Side-chain replacements in a minibinder against a clostridial lipoprotein

An exposed phenylalanine sits on a β-sheet of the target, a periplasmic or secreted lipoprotein from Clostridia. Around it lie valines on the neighboring strand, an arginine and a lysine, and a loop containing a proline. The binder is an 83-residue miniprotein. All structures and binding changes described here are computational predictions, not experimental observations.

Target sequence: MSPRLPRVTGKEVIAALKRAGFVVVRDKSGSHKFLSHPEDATRYATVAVHSGKNIPVGTLNEILRTARLTPEEFKKLL

Starting binder sequence: MYEIEGFRLNVFKVPDPDNPNRTVYVAIVIDLKTGKVVFAKARYKSPEELARKLRYALEKELGVPPEIAEKVANLFLEVVRAQ

This is the structural model for those sequences.
């Protein structure tokens, strides 16, 4: 677990991504959502939403990488 | 990016996160009067199905006149097919 990243749920990650301008473009079967940025489609994210459960740190790192958000930027969006 | 009948059409191809060897067609439609996203979907198999979903959303969910919804959906298909 990285001490630089907060413990957050998928719902909180999606809310932060929406504040960064991302939109949900695909609701996959089950609890996964695909988000894309309307101004730069090379920025995307897939986020699993399981009620009340925190996203594993490694998964959160990958989400931020594809969305091109730093941990600092992400923390400001929470 | 294309604008028609008060809407902005943003259509992209991006890697499918479930199958990186494939792309998905991403459609994001913004109502220019409000600045709000009124349609956001991605499909990997059928741009035609995506166009039908867009037409349905405009006509039945947003109350857009049928002839306008058709014009927007047709432009969407032209844009997708040109990529």
């Amino acid at each position: 677990m990285s001490p630089r990243l907060p413990r957050v749920t998928g719902k909180e990650v999606i809310a932060a991504l929406k504040r960064a301008g991302f939109v949900v473009v695909r609701d996959k079967s089950g609890s996964h959502k695909f988000l894309s940025h309307p101004e730069d489609a090379t920025r995307y994210a897939t986020v699993a939403v399981h009620s009340g459960k925190n996203i594993p740190v490694g998964t959160l790192n990958e989400i931020l990488r594809t969305a091109r958000l730093t941990p600092e930027e992400f923390k400001k969006l929470l | 990016m294309y604008e028609i009948e008060g809407f902005r059409l943003n259509v992209f191809k991006v890697p499918d996160p479930d199958n990186p060897n494939r792309t998905v067609y991403v459609a994001i439609v913004i109502d220019l009067k409000t600045g709000k996203v009124v349609f956001a979907k991605a499909r990997y198999k059928s741009p035609e199905e995506l166009a039908r979903k867009l037409r349905y959303a405009l006509e039945k969910e947003l109350g857009v006149p049928p002839e306008i919804a058709e014009k927007v959906a047709n432009l969407f298909l032209e844009v997708v097919r040109a990529q």

In the starting model, binder A42, on strand 4, hydrogen-bonds backbone to backbone with target V25 and lies against the phenylalanine, F34. Binder V26, I28, V37 and A40 cover target V23 and V25, while binder F12, V14 and P17 spread over target P38, A41 and F34. Binder D16 and D18 form salt bridges with target R26, and D18 also with K28. Each round makes replacements in the working design, the best so far, and is compared with it.

In round 1, the V24A and K41A variant is predicted to engage the target less strongly than the starting design. Binder V24, on strand 3, only grazes target R26 and F34, and binder K41, on strand 4, grazes V25. The variant cannot be placed reliably on the target, which such light contacts do not explain. Alanine favors strands less than valine does, so the cost may lie within the binder. Neither replacement is kept.

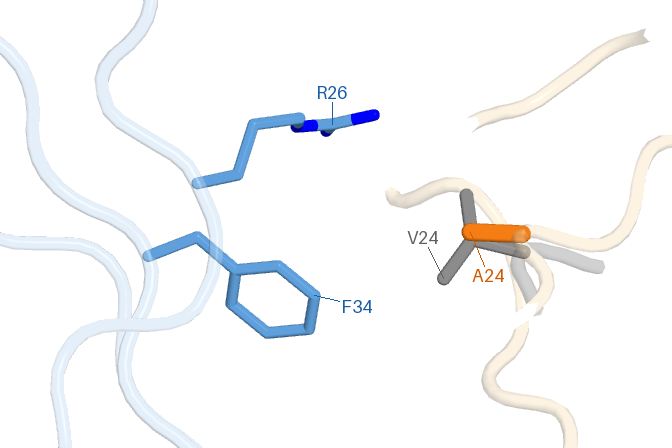
V24A, overlaid on the earlier pose near target R26 and F34, with the old side chain gray, the new one orange and target residues blue. Each close-up shows one of several predicted models, with close polar atoms joined by dashes; the description keeps to bonds found in a majority of the models.

In round 2, the computed binding call for V14M with V26I is a gain. On strand 2, binder V14 lies against target F34 and A41, whereas the longer methionine reaches target Y44. On strand 3, the isoleucine meets F34 where the valine met V25. Binder P17 also gains target Y44, F12 gains T42, and I28 gains S36. Slightly larger nonpolar side chains probably cover the aromatic patch more fully, although their shares cannot be separated. Both enter the working design.

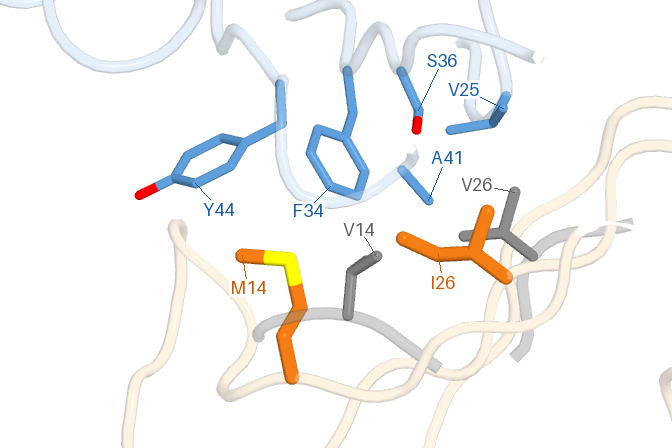
V26I and V14M with target V25, F34, S36, A41 and Y44.

Introduced in round 3, F12L and Y44L greatly impair predicted binding. Binder F12 rests on target A41 and T42, but leucine only brushes A41. The binder's own Y44, in a loop, lies against target R26, while its replacement just reaches S29. The binder shifts: its D18 trades the K28 salt bridge for hydrogen bonds to target S31 and H32, P17 and I28 lose contacts, and K41 approaches the similarly charged target R26. The loss may reflect this whole rearrangement, and the pair is discarded.

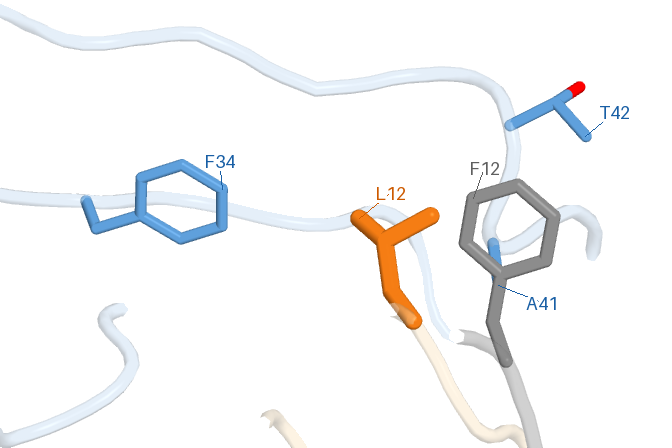
F12L with target F34, A41 and T42.

In round 4, N10S with K41S appears strongly unfavorable to modelled binding. Binder N10, on strand 2, hydrogen-bonds to the target backbone at H37 and P38, while K41 has only its slight contact with V25. No dependable complex emerges. Either replacement could be responsible, though K41 is also changed in the unsuccessful round 1. The working design stands.

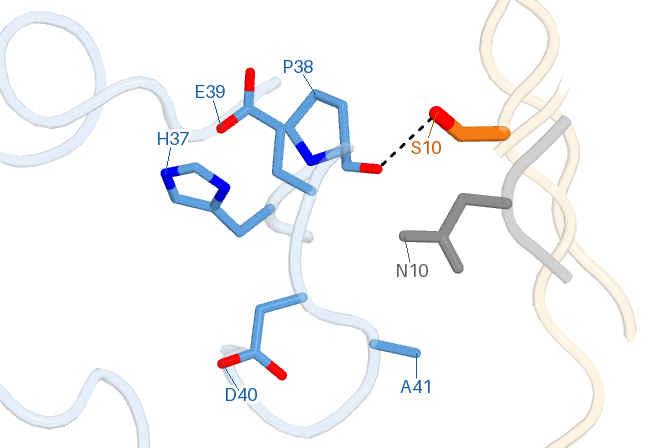
N10S with the target loop from H37 to A41.

In round 5, the M14F and P17L variant is expected to engage the target far less strongly than the working design. Binder M14 and P17 both lie against target Y44, and the variant has no trustworthy bound position. A rigid ring may fit less readily than flexible methionine, and removing proline may loosen the loop that carries binder D16 and D18. Both are set aside.

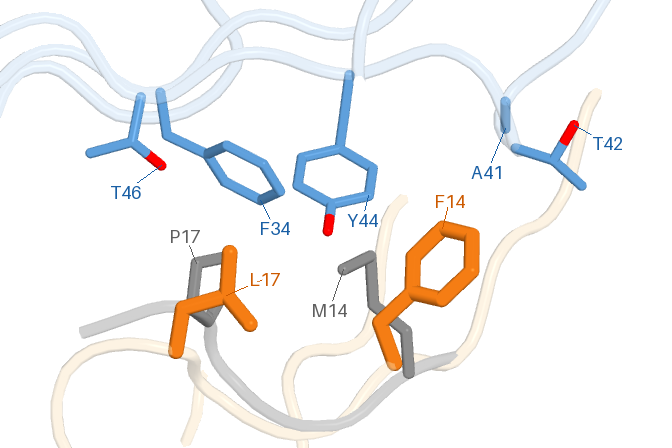
P17L and M14F, overlaid on the earlier pose near target F34, Y44 and T46.

For N10Y with D18T, in round 6, the predicted call is essentially no change. The tyrosine gives up the hydrogen bonding of binder N10 and leans on target P38. The threonine loses the salt bridge to target K28, only skimming it and T46. Nearby contacts reshuffle, and binder R22 nears the positive K28. New nonpolar contact may offset the polar losses, or those interactions may contribute little. The working design is unchanged.

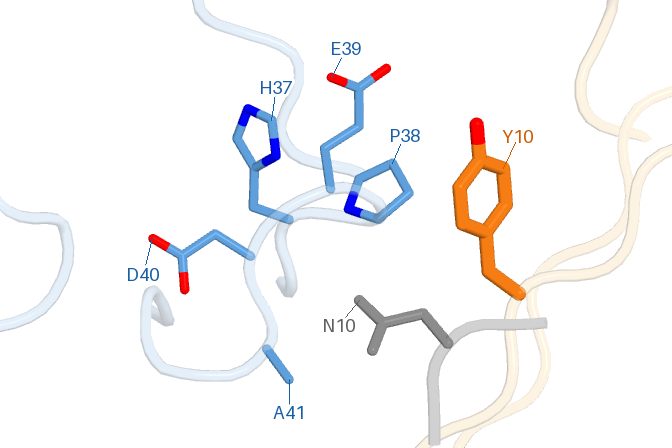
N10Y with the target loop from H37 to A41.

When introduced in round 7, N10K and P17M sharply impair computed binding. They replace the binder's hydrogen-bonding partner for the H37–P38 backbone and the proline that meets target Y44, and the model finds no convincing placement. A second large loss involving P17 suggests that its ring matters, but the lysine could also be responsible. Neither is retained.

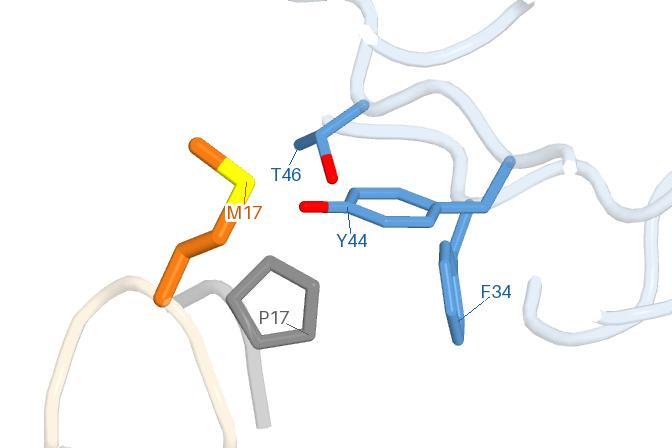
P17M, overlaid on the earlier pose near target F34, Y44 and T46.

In round 8, F12A with I28V seems inconsequential for predicted binding. Alanine at binder position 12 still touches target A41 and T42, so an aromatic ring is apparently not required there. Binder I28, on strand 3, spans target V25, S36 and P38, while the shorter valine keeps only P38. With no advantage, the pair is not adopted.

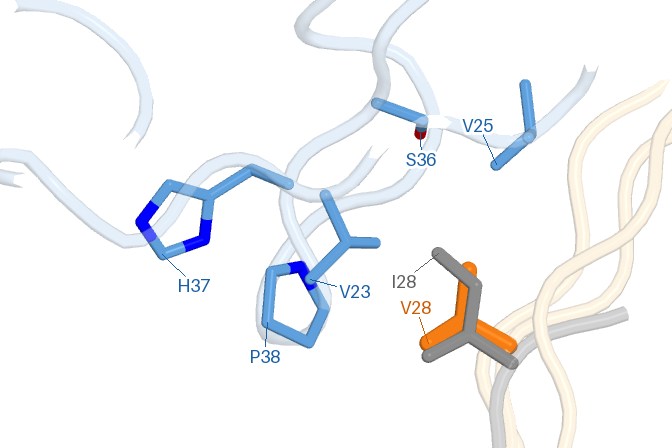
I28V with target V23, V25, S36, H37 and P38.

In round 9, the I28Y and K41P variant is modelled as engaging the target much less strongly than the working design. The contacts of binder I28 with target V25, S36 and P38 give way to an unresolved complex. Tyrosine may be too bulky for that space, and proline, which lacks a backbone NH, could distort strand 4 beside binder A42. Both are dropped.

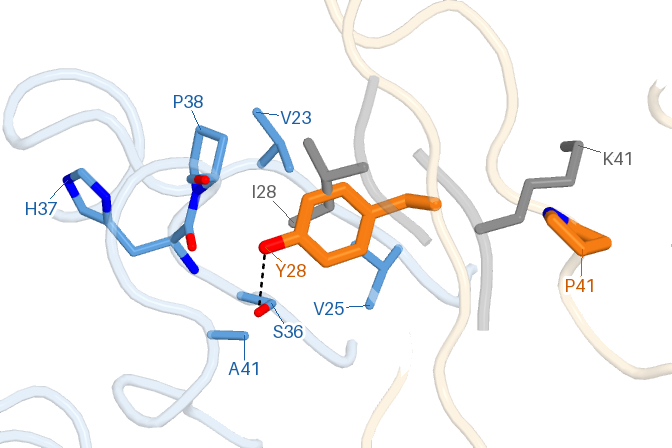
I28Y and K41P with target V23, V25, S36, H37, P38 and A41.

The computed call for F12W with M14H, in round 10, is a loss. Tryptophan touches the same target residues as binder F12, namely A41 and T42. Histidine at position 14 meets target F34 in place of Y44, and binder V37 picks up V23. The shorter, more polar histidine may cover the aromatic patch less well than methionine, though a cost from tryptophan is not excluded. The working design stays.

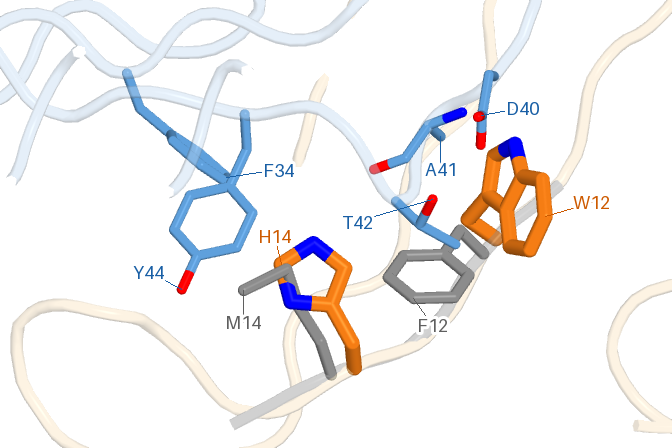
F12W and M14H with target F34, D40, A41, T42 and Y44.

Introduced in round 11, N10R and I26G severely impair predicted binding. Binder N10 bonds to the target loop and I26 rests on target F34, but the variant's position is uncertain. Glycine removes a central nonpolar side chain and tends to destabilize strands. Arginine, like the earlier lysine, may also suit position 10 poorly. The variant is rejected.

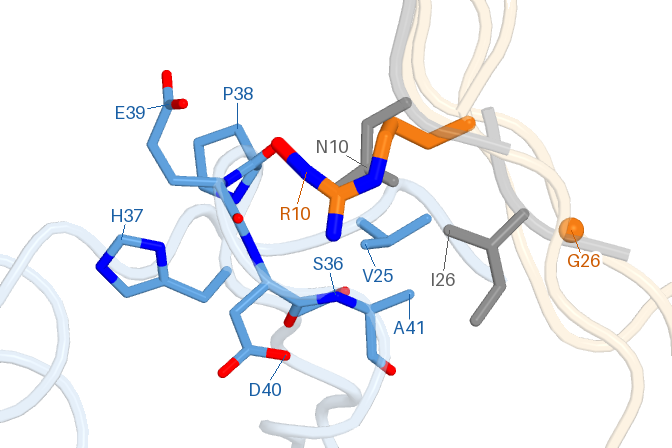
N10R and I26G with target V25, S36 and the loop from H37 to A41.

In round 12, V37I with A42P appears highly unfavorable to computed binding. Both lie on binder strand 4, where V37 touches target P38 and A42 contacts V25 and F34. No reliable docking results. Proline cannot donate a backbone hydrogen bond and probably disrupts the pairing with target V25, although the milder V37I is not tested alone. Neither is carried forward.

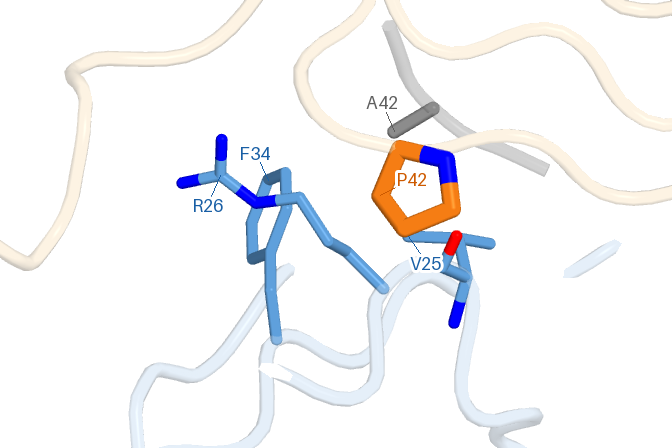
A42P, overlaid on the earlier pose near target V25, R26 and F34.

In round 13, the I28V and Y44F variant is predicted to engage the target less strongly than the working design. Valine again keeps target P38 but loses V25 and S36. Phenylalanine at binder position 44 still lies against target R26, now without a hydroxyl. Since I28V is tolerated alongside F12A, the loss may come from Y44F or from this particular combination, and the contacts do not decide between them. Both are left out.

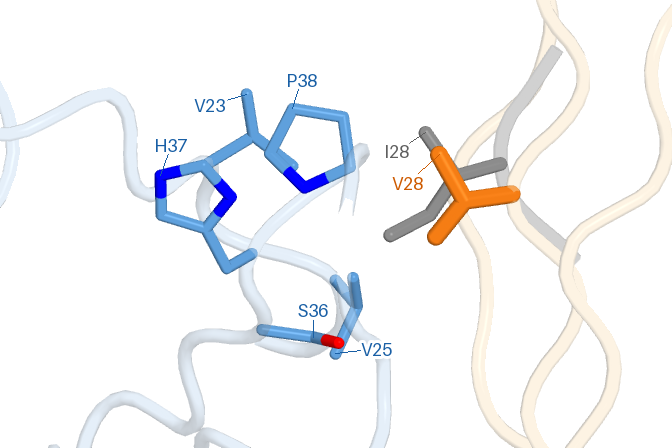
I28V with target V23, V25, S36, H37 and P38.

For N10S with E70R, in round 14, the modelled call is a large gain. Serine keeps the hydrogen bond to the target P38 backbone, loses that to H37, and fits against P38 itself. Binder F12 gains P38 and I26 regains V25, while a few other contacts lapse and binder R22 nears target R26. Position 70, on helix 2, has no persistent target contact with either side chain. The small serine may let the target loop sit closer, and arginine may act through the binder's fold or charge, but neither effect is isolated. This result casts more suspicion on K41S in round 4. Both replacements join the working design.

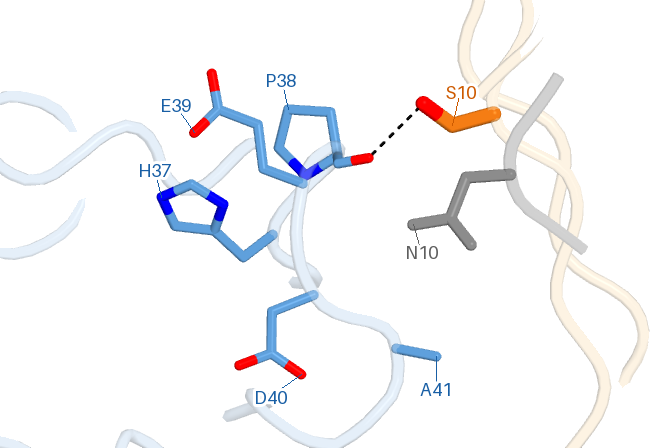
N10S with the target loop from H37 to A41.

When introduced in round 15, V24F and A42F greatly impair expected binding. The ring at binder position 24 meets target F34. The ring at 42 touches V25 and R26, but the backbone hydrogen bond and F34 contact of A42 disappear. Binder D18 loses target K28 and I26 loses S36, although binder Y44 gains a hydrogen bond to R26. The added bulk plausibly pries the paired strands apart. The pair is not kept.

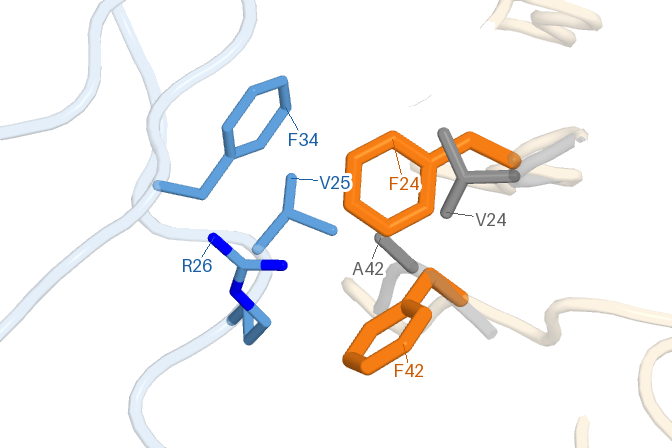
A42F and V24F with target V25, R26 and F34.

In round 16, D18E with I26N seems strongly unfavorable to predicted binding. Binder D18 bridges to target R26 and K28, and I26 now spans V25, F34 and S36. The variant adopts no credible bound arrangement. Glutamate preserves the charge with a longer reach, whereas asparagine puts a polar amide on a largely nonpolar surface. Given the earlier tolerance of D18T, I26N is the likelier cause. Both are discarded.

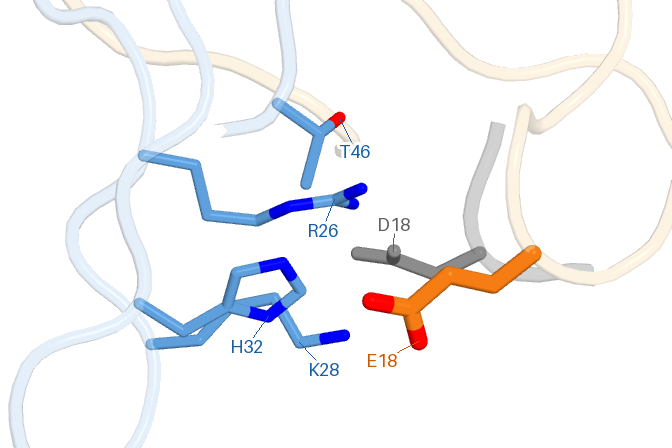
D18E, overlaid on the earlier pose near target R26, K28, H32 and T46.

In round 17, the A40F and K41W variant is computed to engage the target far less strongly than the working design. Binder A40 lightly touches target V23, V24 and V25, and K41 grazes V25. With two large rings here, the complex is poorly defined, perhaps because they crowd the strand pairing at binder A42. The working design is retained.

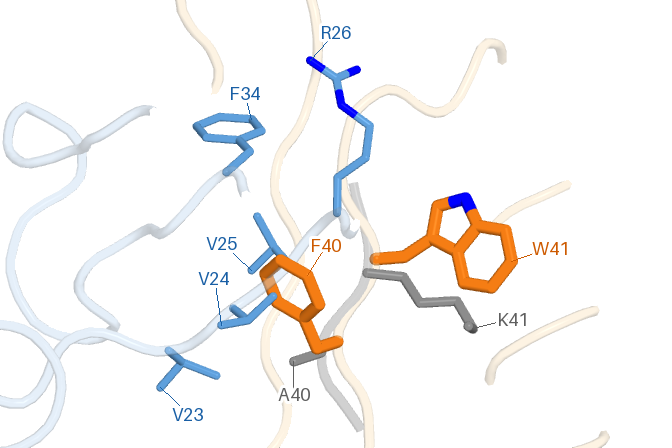
A40F and K41W, overlaid on the earlier pose near target V23 to R26 and F34.

The predicted call for Y44T with I68V, in round 18, is a gain. Binder Y44 has no stable target contact by this stage, and threonine only brushes target R26. Position 68, on helix 2, stays clear of the target. Elsewhere, binder P17 gains target T46 and D18 forms a hydrogen bond to H32. The benefit is probably indirect, and the contacts do not show which replacement brings it. Both are adopted.

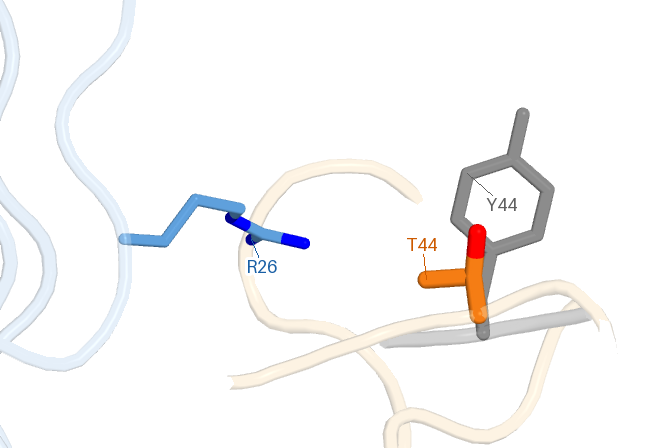
Y44T with target R26.

The round 18 design is the best overall. It carries N10S, V14M, V26I, Y44T, I68V and E70R, has a confidently modelled interface, and is predicted to bind far better than the starting design.

Final binder sequence: MYEIEGFRLSVFKMPDPDNPNRTVYIAIVIDLKTGKVVFAKARTKSPEELARKLRYALEKELGVPPEVARKVANLFLEVVRAQ

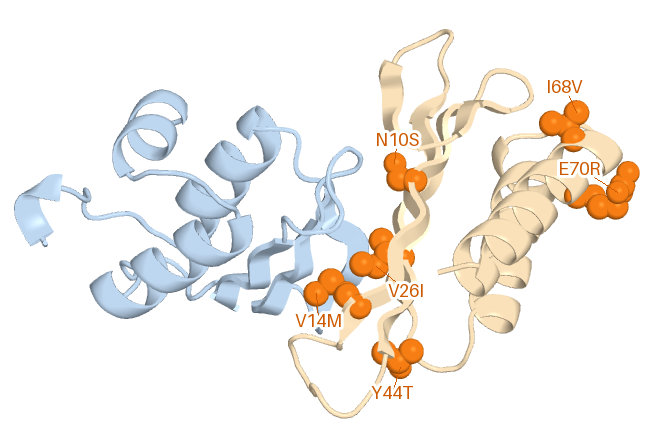
The final complex, with the target pale blue, the binder pale orange and side chains that differ from the start as orange spheres.

For this target, the predictions favor a binder strand that pairs with target V25 through a small residue, A42, and medium-sized nonpolar side chains over the adjoining sheet. Binder I26 covers target V25, F34 and S36, I28 extends toward P38, and M14 and P17 meet target Y44. At the target's P38 loop, the favored design has a small hydrogen-bonding serine at binder position 10, while position 12 can accept alanine as well as phenylalanine. Binder D16 and D18 complement target R26 and K28, although D18 appears replaceable.

The predictions disfavor proline or large rings at binder positions 40 to 42, glycine or asparagine at 26, long basic side chains at 10, and loss of P17. Every variant that replaces K41 also fares worse, despite its slight contact. Because all replacements are made in pairs, these preferences remain inferences about the individual positions.